# Shaping a minibinder around a tyrosine of RteC

A helical tyrosine, flanked by an arginine and close to a cluster of leucine and isoleucine side chains, marked the binding site on RteC, the tetracycline resistance element mobilization regulatory protein of Aquipluma nitroreducens. A 78-residue minibinder was edited against this site, with each trial built on the best design so far, called the template. Every structure, gain, loss and tie described here was computed, not measured.

Target sequence: MLTVYLNNELVKLDKHPEEEQITVSFPKVKEIWTESKTDLVELLYALYELGCFNFGKISLIRLANYLENVFNISLGDVYRTYLSIRGRTNRTQFLDQLKERLIAKMNKDDQK

Starting binder: GLSPGERLAKREFDELIRRAEAEAEDEEDREIIGLVREDFDKLLARSDGTEEDVARLFLAIRDMRAFFERYAAAKRAQ

This is the structural model for those sequences.
């Protein structure tokens, strides 16, 4: 990054480097979550229970806010959503799907 | 024992929960309040009393206060 800057200055060694540089501008791109909000809350709680952020020193509500910012989504009442997940027949349906998709990828690659 | 900062955070959290419990109208409200209490209690139990850990406690309280404000607003709109 600094090297690119210095190379550009080398090419323009006058006292008044006019801005004939063409600035390429890329559109701002945001990643979005495309599964259900409930699925993301299931993942949130799994990550929270694993304790993989700040060596476990993070509140659930703080981690939820972090994921909301990263995925540009509002999760609403994560505690109420957790109660709904706990009441399901398959409490880990999304996590099971995640596991199955990753294993399928590895099995497919093993066949190459 | 709790450090001075941890005791202050615990006192502030207890007041937040006391107000939420006073406003609880049904069992779902009380269960949700219980989950928030568990959330804070776990964070406090993991704290080493450092300045950074105390800051995390107060950030959690701020977020939990904002949560309860949204929760109450949603109940009024029903």
């Amino acid at each position: 990054m600094l090297t690119v800057y210095l190379n550009n200055e080398l090419v323009k060694l006058d006292k008044h480097p006019e801005e004939e540089q063409i600035t390429v501008s890329f559109p701002k791109v945001k990643e979005i979550w495309t599964e259900s909000k409930t699925d993301l809350v299931e993942l949130l709680y799994a990550l929270y229970e694993l304790g993989c952020f700040n060596f476990g020193k993070i509140s659930l509500i703080r981690l939820a806010n972090y994921l909301e910012n990263v995925f540009n989504i509002s999760l609403g009442d994560v505690y109420r959503t957790y109660l709904s997940i706990r009441g399901r027949t398959n409490r880990t349906q999304f996590l099971d799907q995640l596991k199955e998709r990753l294993i399928a990828k590895m099995n497919k690659d093993d066949q190459k | 024992g709790l450090s001075p900062g941890e005791r202050l955070a615990k006192r502030e959290f207890d007041e937040l929960i006391r107000r939420a419990e006073a406003e609880a109208e049904d069992e779902e409200d009380r269960e949700i309040i219980g989950l928030v209490r568990e959330d804070f209690d776990k964070l406090l139990a993991r704290s080493d009393g450092t300045e950074e850990d105390v800051a995390r406690l107060f950030l959690a309280i701020r977020d939990m206060r904002a949560f309860f404000e949204r929760y109450a607003a949603a109940k009024r709109a029903q």

Binder helix 2 ran across target Y79 and L83 toward a loop containing target K57. Helix 3 lay alongside it, facing that loop and target I61, R62 and D77.

## The surface around target Y79

Trial 1, E31->V + L35->S + V36->T, gave a large predicted loss. In the template, L35 lay against target Y79, Y82 and L83, V36 touched Y79, and E31 rested on L83 while pairing with target R86. The variant could not be placed reliably. Small polar side chains probably covered this hydrophobic patch poorly, though the edits were not tested separately.

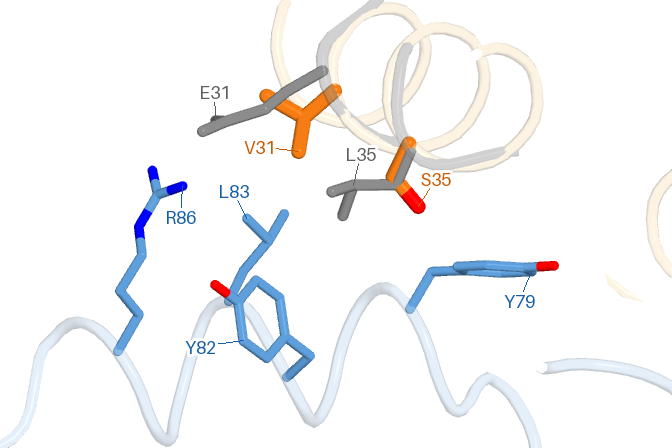
L35->S and E31->V beside target Y79, Y82, L83 and R86, with old side chains gray, new ones orange and target residues blue. Throughout, dashed lines are the polar contacts of just the one model drawn; a bond that most other predictions lack is treated as absent in the text.

In trial 2, L43->W + F67->L ranked far lower. L43 had fitted against target K57 and I58, and F67 had spanned target I61, D77 and Y79. With no dependable model of the new complex, crowding by tryptophan and reduced coverage by leucine both remained possible causes.

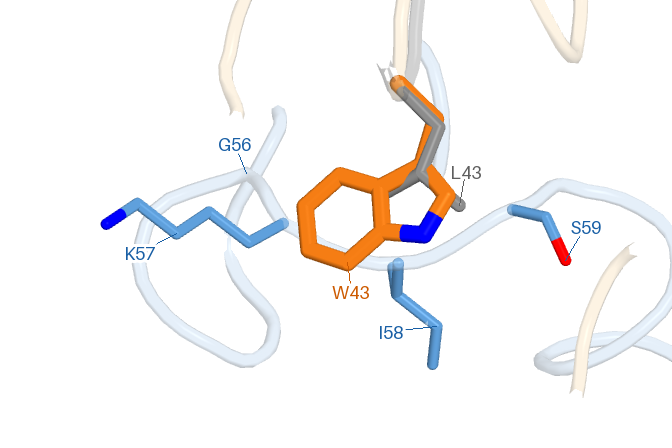
L43->W beside target G56, K57, I58 and S59.

D39->S + A60->N, in trial 3, underperformed badly in silico. D39 had hydrogen-bonded to target Y79 and the backbone of target L60 and I61, while A60 only grazed target S59 and I61. No trustworthy pose emerged. A carboxylate suits exposed backbone NH groups, and serine may have been too short to substitute, although asparagine could also have crowded its neighbours.

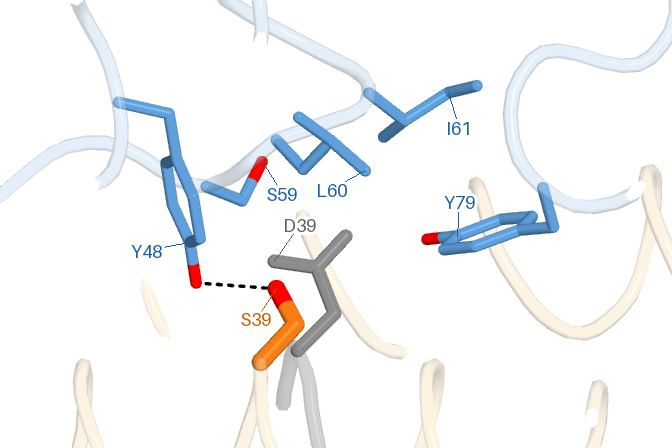
D39->S with target Y48, S59, L60, I61 and Y79.

Trial 4 introduced F67->M and scored level with the template, which was retained. Methionine reached the same target residues, I61, D77 and Y79, suggesting that a long, flexible nonpolar chain could stand in for the ring.

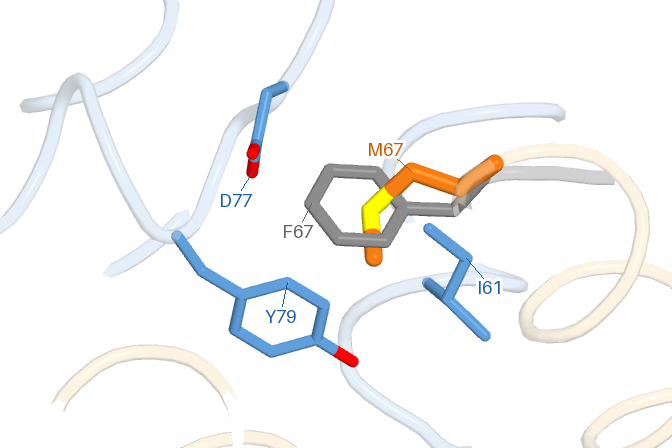
F67->M against target I61, D77 and Y79.

## The charged rim

With E28->Q + R46->H + D63->K in trial 5, the modelled interface deteriorated. Binder position 28 lost its salt bridge to target R80, and H46 touched target G56 and K57 without arginine's hydrogen bond to the G56 backbone. K63 still met target I61 but gave up the aspartate's bonds to target R62 and N65. Weaker charge pairing with the two target arginines was a plausible cause.

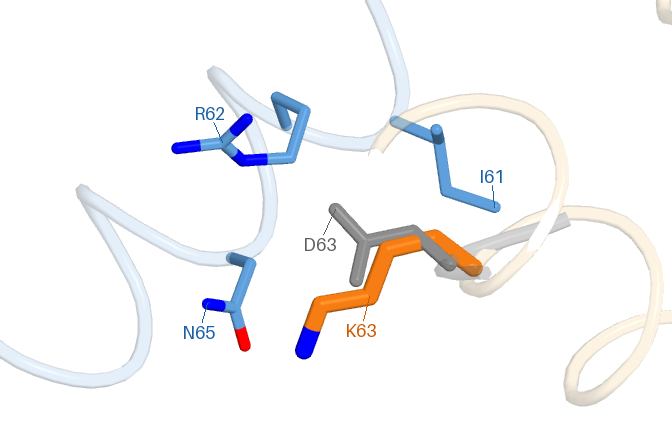
D63->K near target I61, R62 and N65.

Trial 6, I32->V + K42->R, produced a predicted gain and became the template. V32 kept contact with target R80, though in this model it no longer reached Y79. R42 preserved lysine's salt bridge to target E49 and added a hydrogen bond to the backbone of target Y48. Binder D39 also bonded to Y48. The pair alone could not reveal which edit mattered.

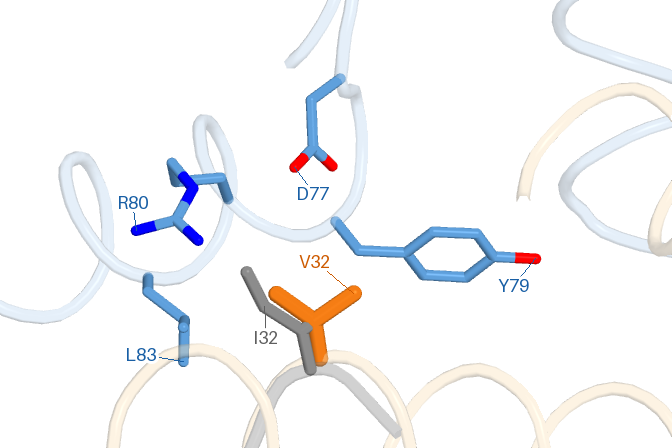
I32->V beside target D77, Y79, R80 and L83.

L8->R + L59->E ranked higher in trial 7, and both edits were carried forward. Position 8, on binder helix 1, had no lasting target contact in either form. L59 had merely brushed target R62, whereas E59 formed a salt bridge with it. That made glutamate the likelier contributor, even as binder D63 and M64 slipped off target I61.

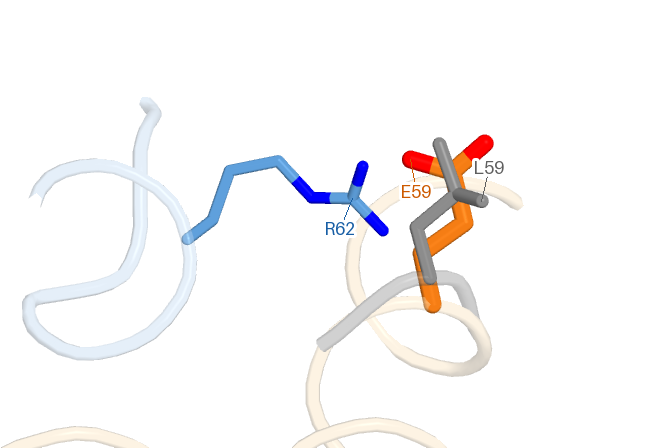
L59->E beside target R62.

## Helix 2 and the target loop

In trial 8, L43->Q scored below the template. Glutamine hydrogen-bonded to the backbone of target I58 and touched S59, but left K57. Elsewhere, binder D39 lost its bond to target Y79, and V32 lost contact with target R80. The new hydrogen bond apparently did not repay the loss of leucine's nonpolar fit.

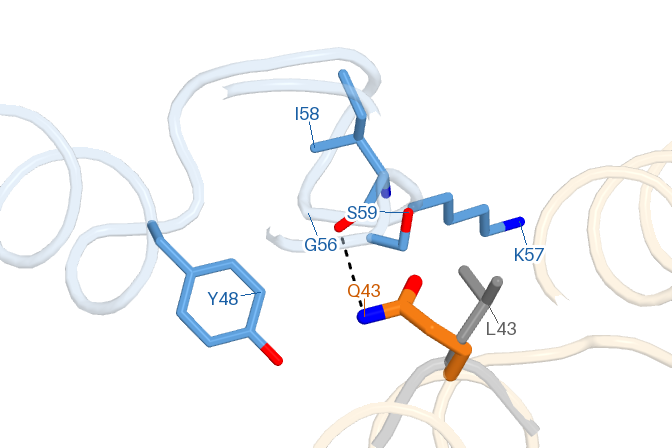
L43->Q with target Y48, G56, K57, I58 and S59.

Trial 9 combined D29->E + L35->Q + D39->E and brought a steep predicted loss. D29 had paired with target R80, L35 had covered the Y79 patch, and D39 had bonded to target Y48, Y79 and the L60 backbone. The variant's position was too uncertain to assign contacts. Both acids kept their charge, so their extra length, the polar amide at 35, or both may have been responsible.

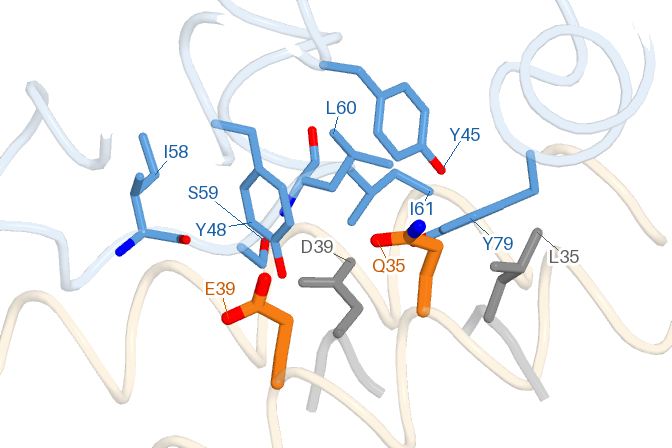
D39->E and L35->Q among target Y45, Y48, I58, S59, L60, I61 and Y79.

The reversion R42->K, trial 10, left the ranking essentially unchanged, and R42 stayed. Lysine lost the backbone bond to target Y48 but still lay against that residue and paired with E49. The extra bond therefore seemed dispensable, hinting that I32->V had mattered more in trial 6, albeit in a different template.

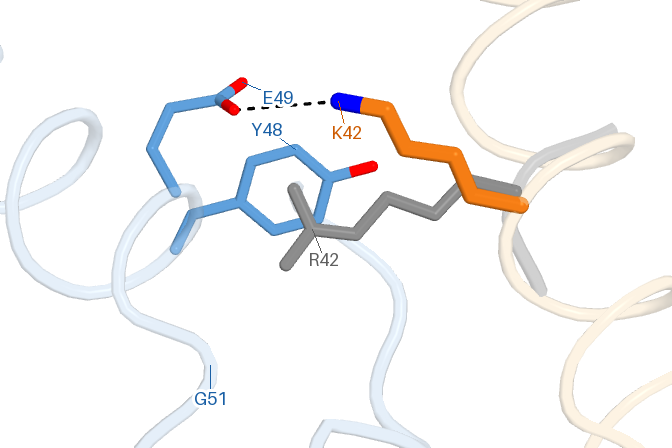
R42->K near target Y48, E49 and G51.

R42->P + L43->P underperformed in silico in trial 11. P42 still touched target Y48 but could not pair with E49, and P43 retained target K57 while losing I58. Proline lacks the backbone NH needed for helical hydrogen bonding, so the edits may also have strained helix 2.

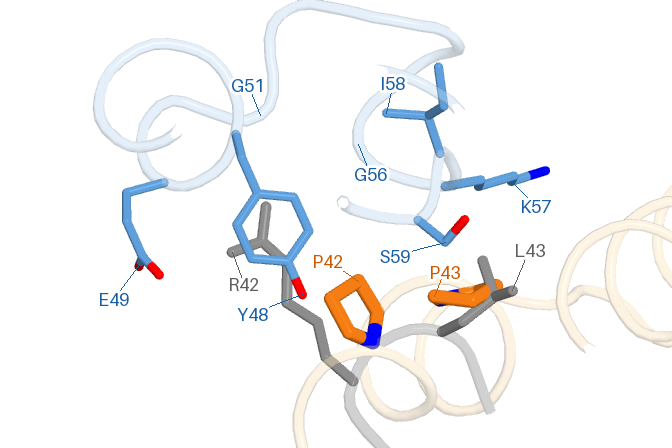
R42->P and L43->P facing target Y48, E49, G51, G56, K57, I58 and S59.

## Across both binding helices

The modelled interface deteriorated sharply in trial 12, with E31->Y + L35->F + F67->I. Y31 stayed on target L83 without the salt bridge to R86. F35 touched only target Y79, abandoning Y82 and L83, while I67 lost target D77. Binder D39 also lost its bond to Y79. Despite being larger, phenylalanine reached less of the patch than leucine, suggesting that shape mattered alongside hydrophobicity.

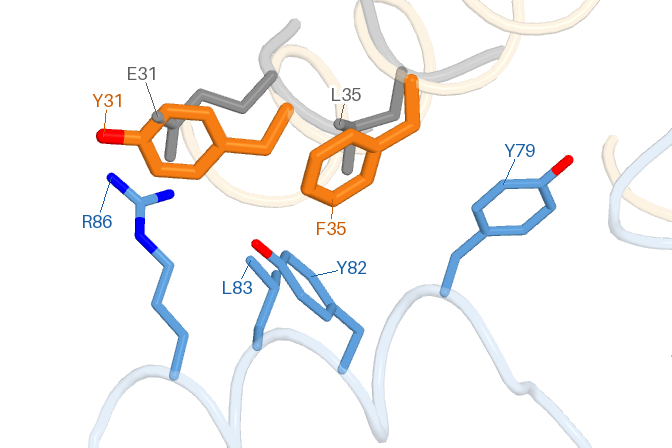
L35->F and E31->Y beside target Y79, Y82, L83 and R86.

Trial 13, V36->A + R56->F + E59->D, ranked lower. A36 still met target Y79. F56, however, only skimmed target K57, where arginine had bonded to the backbone while also touching target N54. D59 scarcely reached target R62, so the shorter acid appeared unable to sustain glutamate's salt bridge. Binder D29 and Y71 also disengaged from target R80.

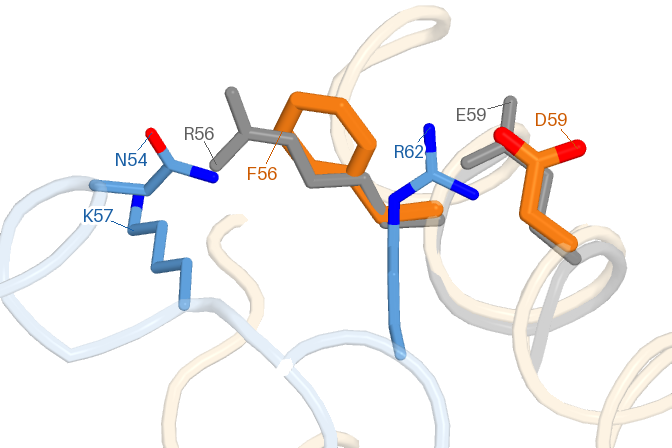
R56->F and E59->D near target N54, K57 and R62.

In trial 14, E31->M + A55->R + I61->V outperformed the template in silico and replaced it. M31 kept contact with target L83 and gave up the R86 salt bridge, which evidently was not essential. Binder positions 55 and 61 made no persistent target contacts before or after, but binder D63 and M64 returned to target I61. Methionine's nonpolar chain may have suited L83, or the helix 3 edits may have acted indirectly.

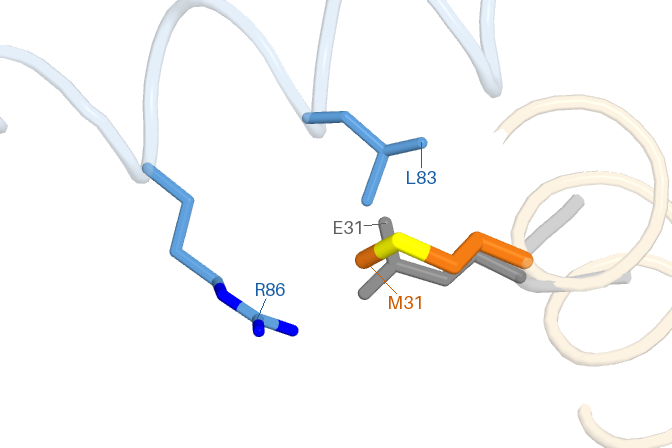
E31->M beside target L83 and R86.

Y71->T alone gave a predicted gain in trial 15 and was adopted. Threonine, toward the end of helix 3, still touched target D77 but lacked tyrosine's hydrogen bond to target R80. Binder V32 regained contact with target Y79. The smaller side chain perhaps let the helices settle more closely, though the contacts did not fully explain the result.

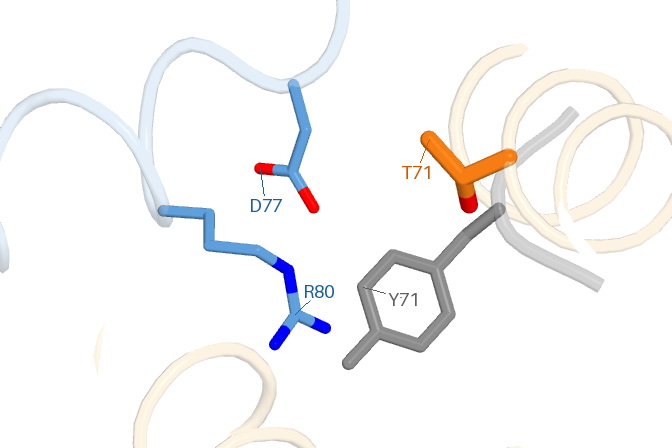
Y71->T near target D77 and R80.

## Polar contacts at the centre and edge

E28->Q + M64->E scored below the template in trial 16. Q28 remained against target R80 without the salt bridge. E64 kept methionine's contact with target I61 and hydrogen-bonded to target Y79, while binder D39 lost its bonds to both. A second carboxylate may have competed with D39, although the lost charge at 28 could also have contributed.

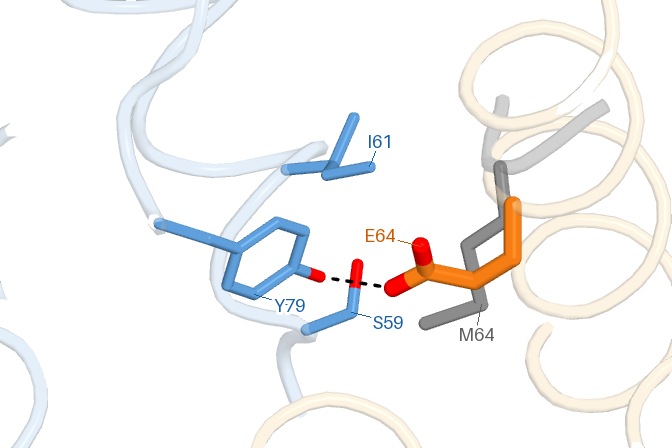
M64->E among target S59, I61 and Y79.

Trial 17, V36->F + D39->N + R46->H, fell far down the ranking. F36 still touched target Y79. N39 bonded to target Y48 and Y79 but no longer to the L60 and I61 backbone, and H46 lost the bond to the target G56 backbone. A neutral amide probably anchored less well than aspartate, though the bulky F36 might also have displaced it.

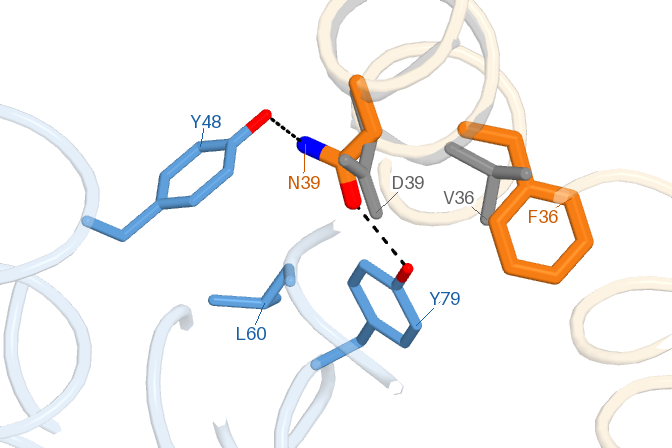
D39->N and V36->F with target Y48, L60 and Y79.

The charge reversal D53->R led to a predicted loss in trial 18. Arginine still touched target K57, but the salt bridge vanished, as did the one from binder D48 to the same lysine. Binder D39 also lost its bond to target Y48. A positive charge had apparently spoiled an acidic setting that suited K57.

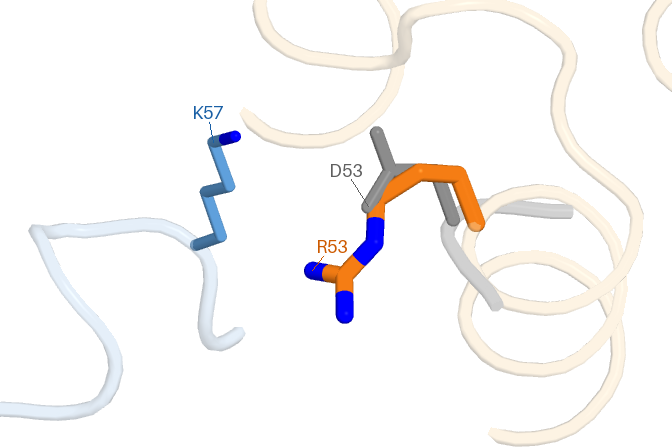
D53->R beside target K57.

## The resulting complex

The best design overall came from trial 15 and carried L8->R + E31->M + I32->V + K42->R + A55->R + L59->E + I61->V + Y71->T. It ranked far above the starting binder, with a confidently predicted interface.

Final binder: GLSPGERRAKREFDELIRRAEAEAEDEEDRMVIGLVREDFDRLLARSDGTEEDVRRLFEAVRDMRAFFERTAAAKRAQ

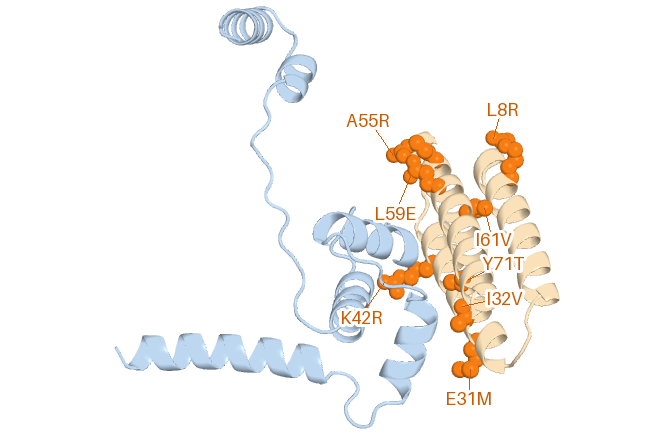
The whole final complex, with the target pale blue, the binder pale orange and side chains that differ from the start shown as orange spheres.

## What this site asked of a binder

At the centre, the predictions favored aspartate at binder position 39, bonded to target Y48, Y79 and the backbone of L60 and I61, together with leucine at 35 on target Y79, Y82 and L83. Every variant that replaced either ranked far lower, though always with other edits present. Nonpolar side chains surrounded them: M31, V32 and V36 along the Y79 patch, L43 against the target loop, and M64 and either phenylalanine or methionine at 67 near target I61. At 71, threonine was preferred to tyrosine.

At the rim, the predictions favored complementary charges: binder E28 and D29 for target R80, D48 and D53 for target K57, E59 and D63 for target R62, and arginine or lysine at 42 for target E49. Binder R46 and R56 added contacts with the target loop.

The lower-ranked variants argued against polar or aromatic replacements at 35, glutamine or tryptophan at 43, prolines within helix 2, a second acid near D39, and positive charges facing target K57 or R62. In these models, a new hydrogen bond was a poor bargain when it came at the cost of the nonpolar fit or the bonds made by D39.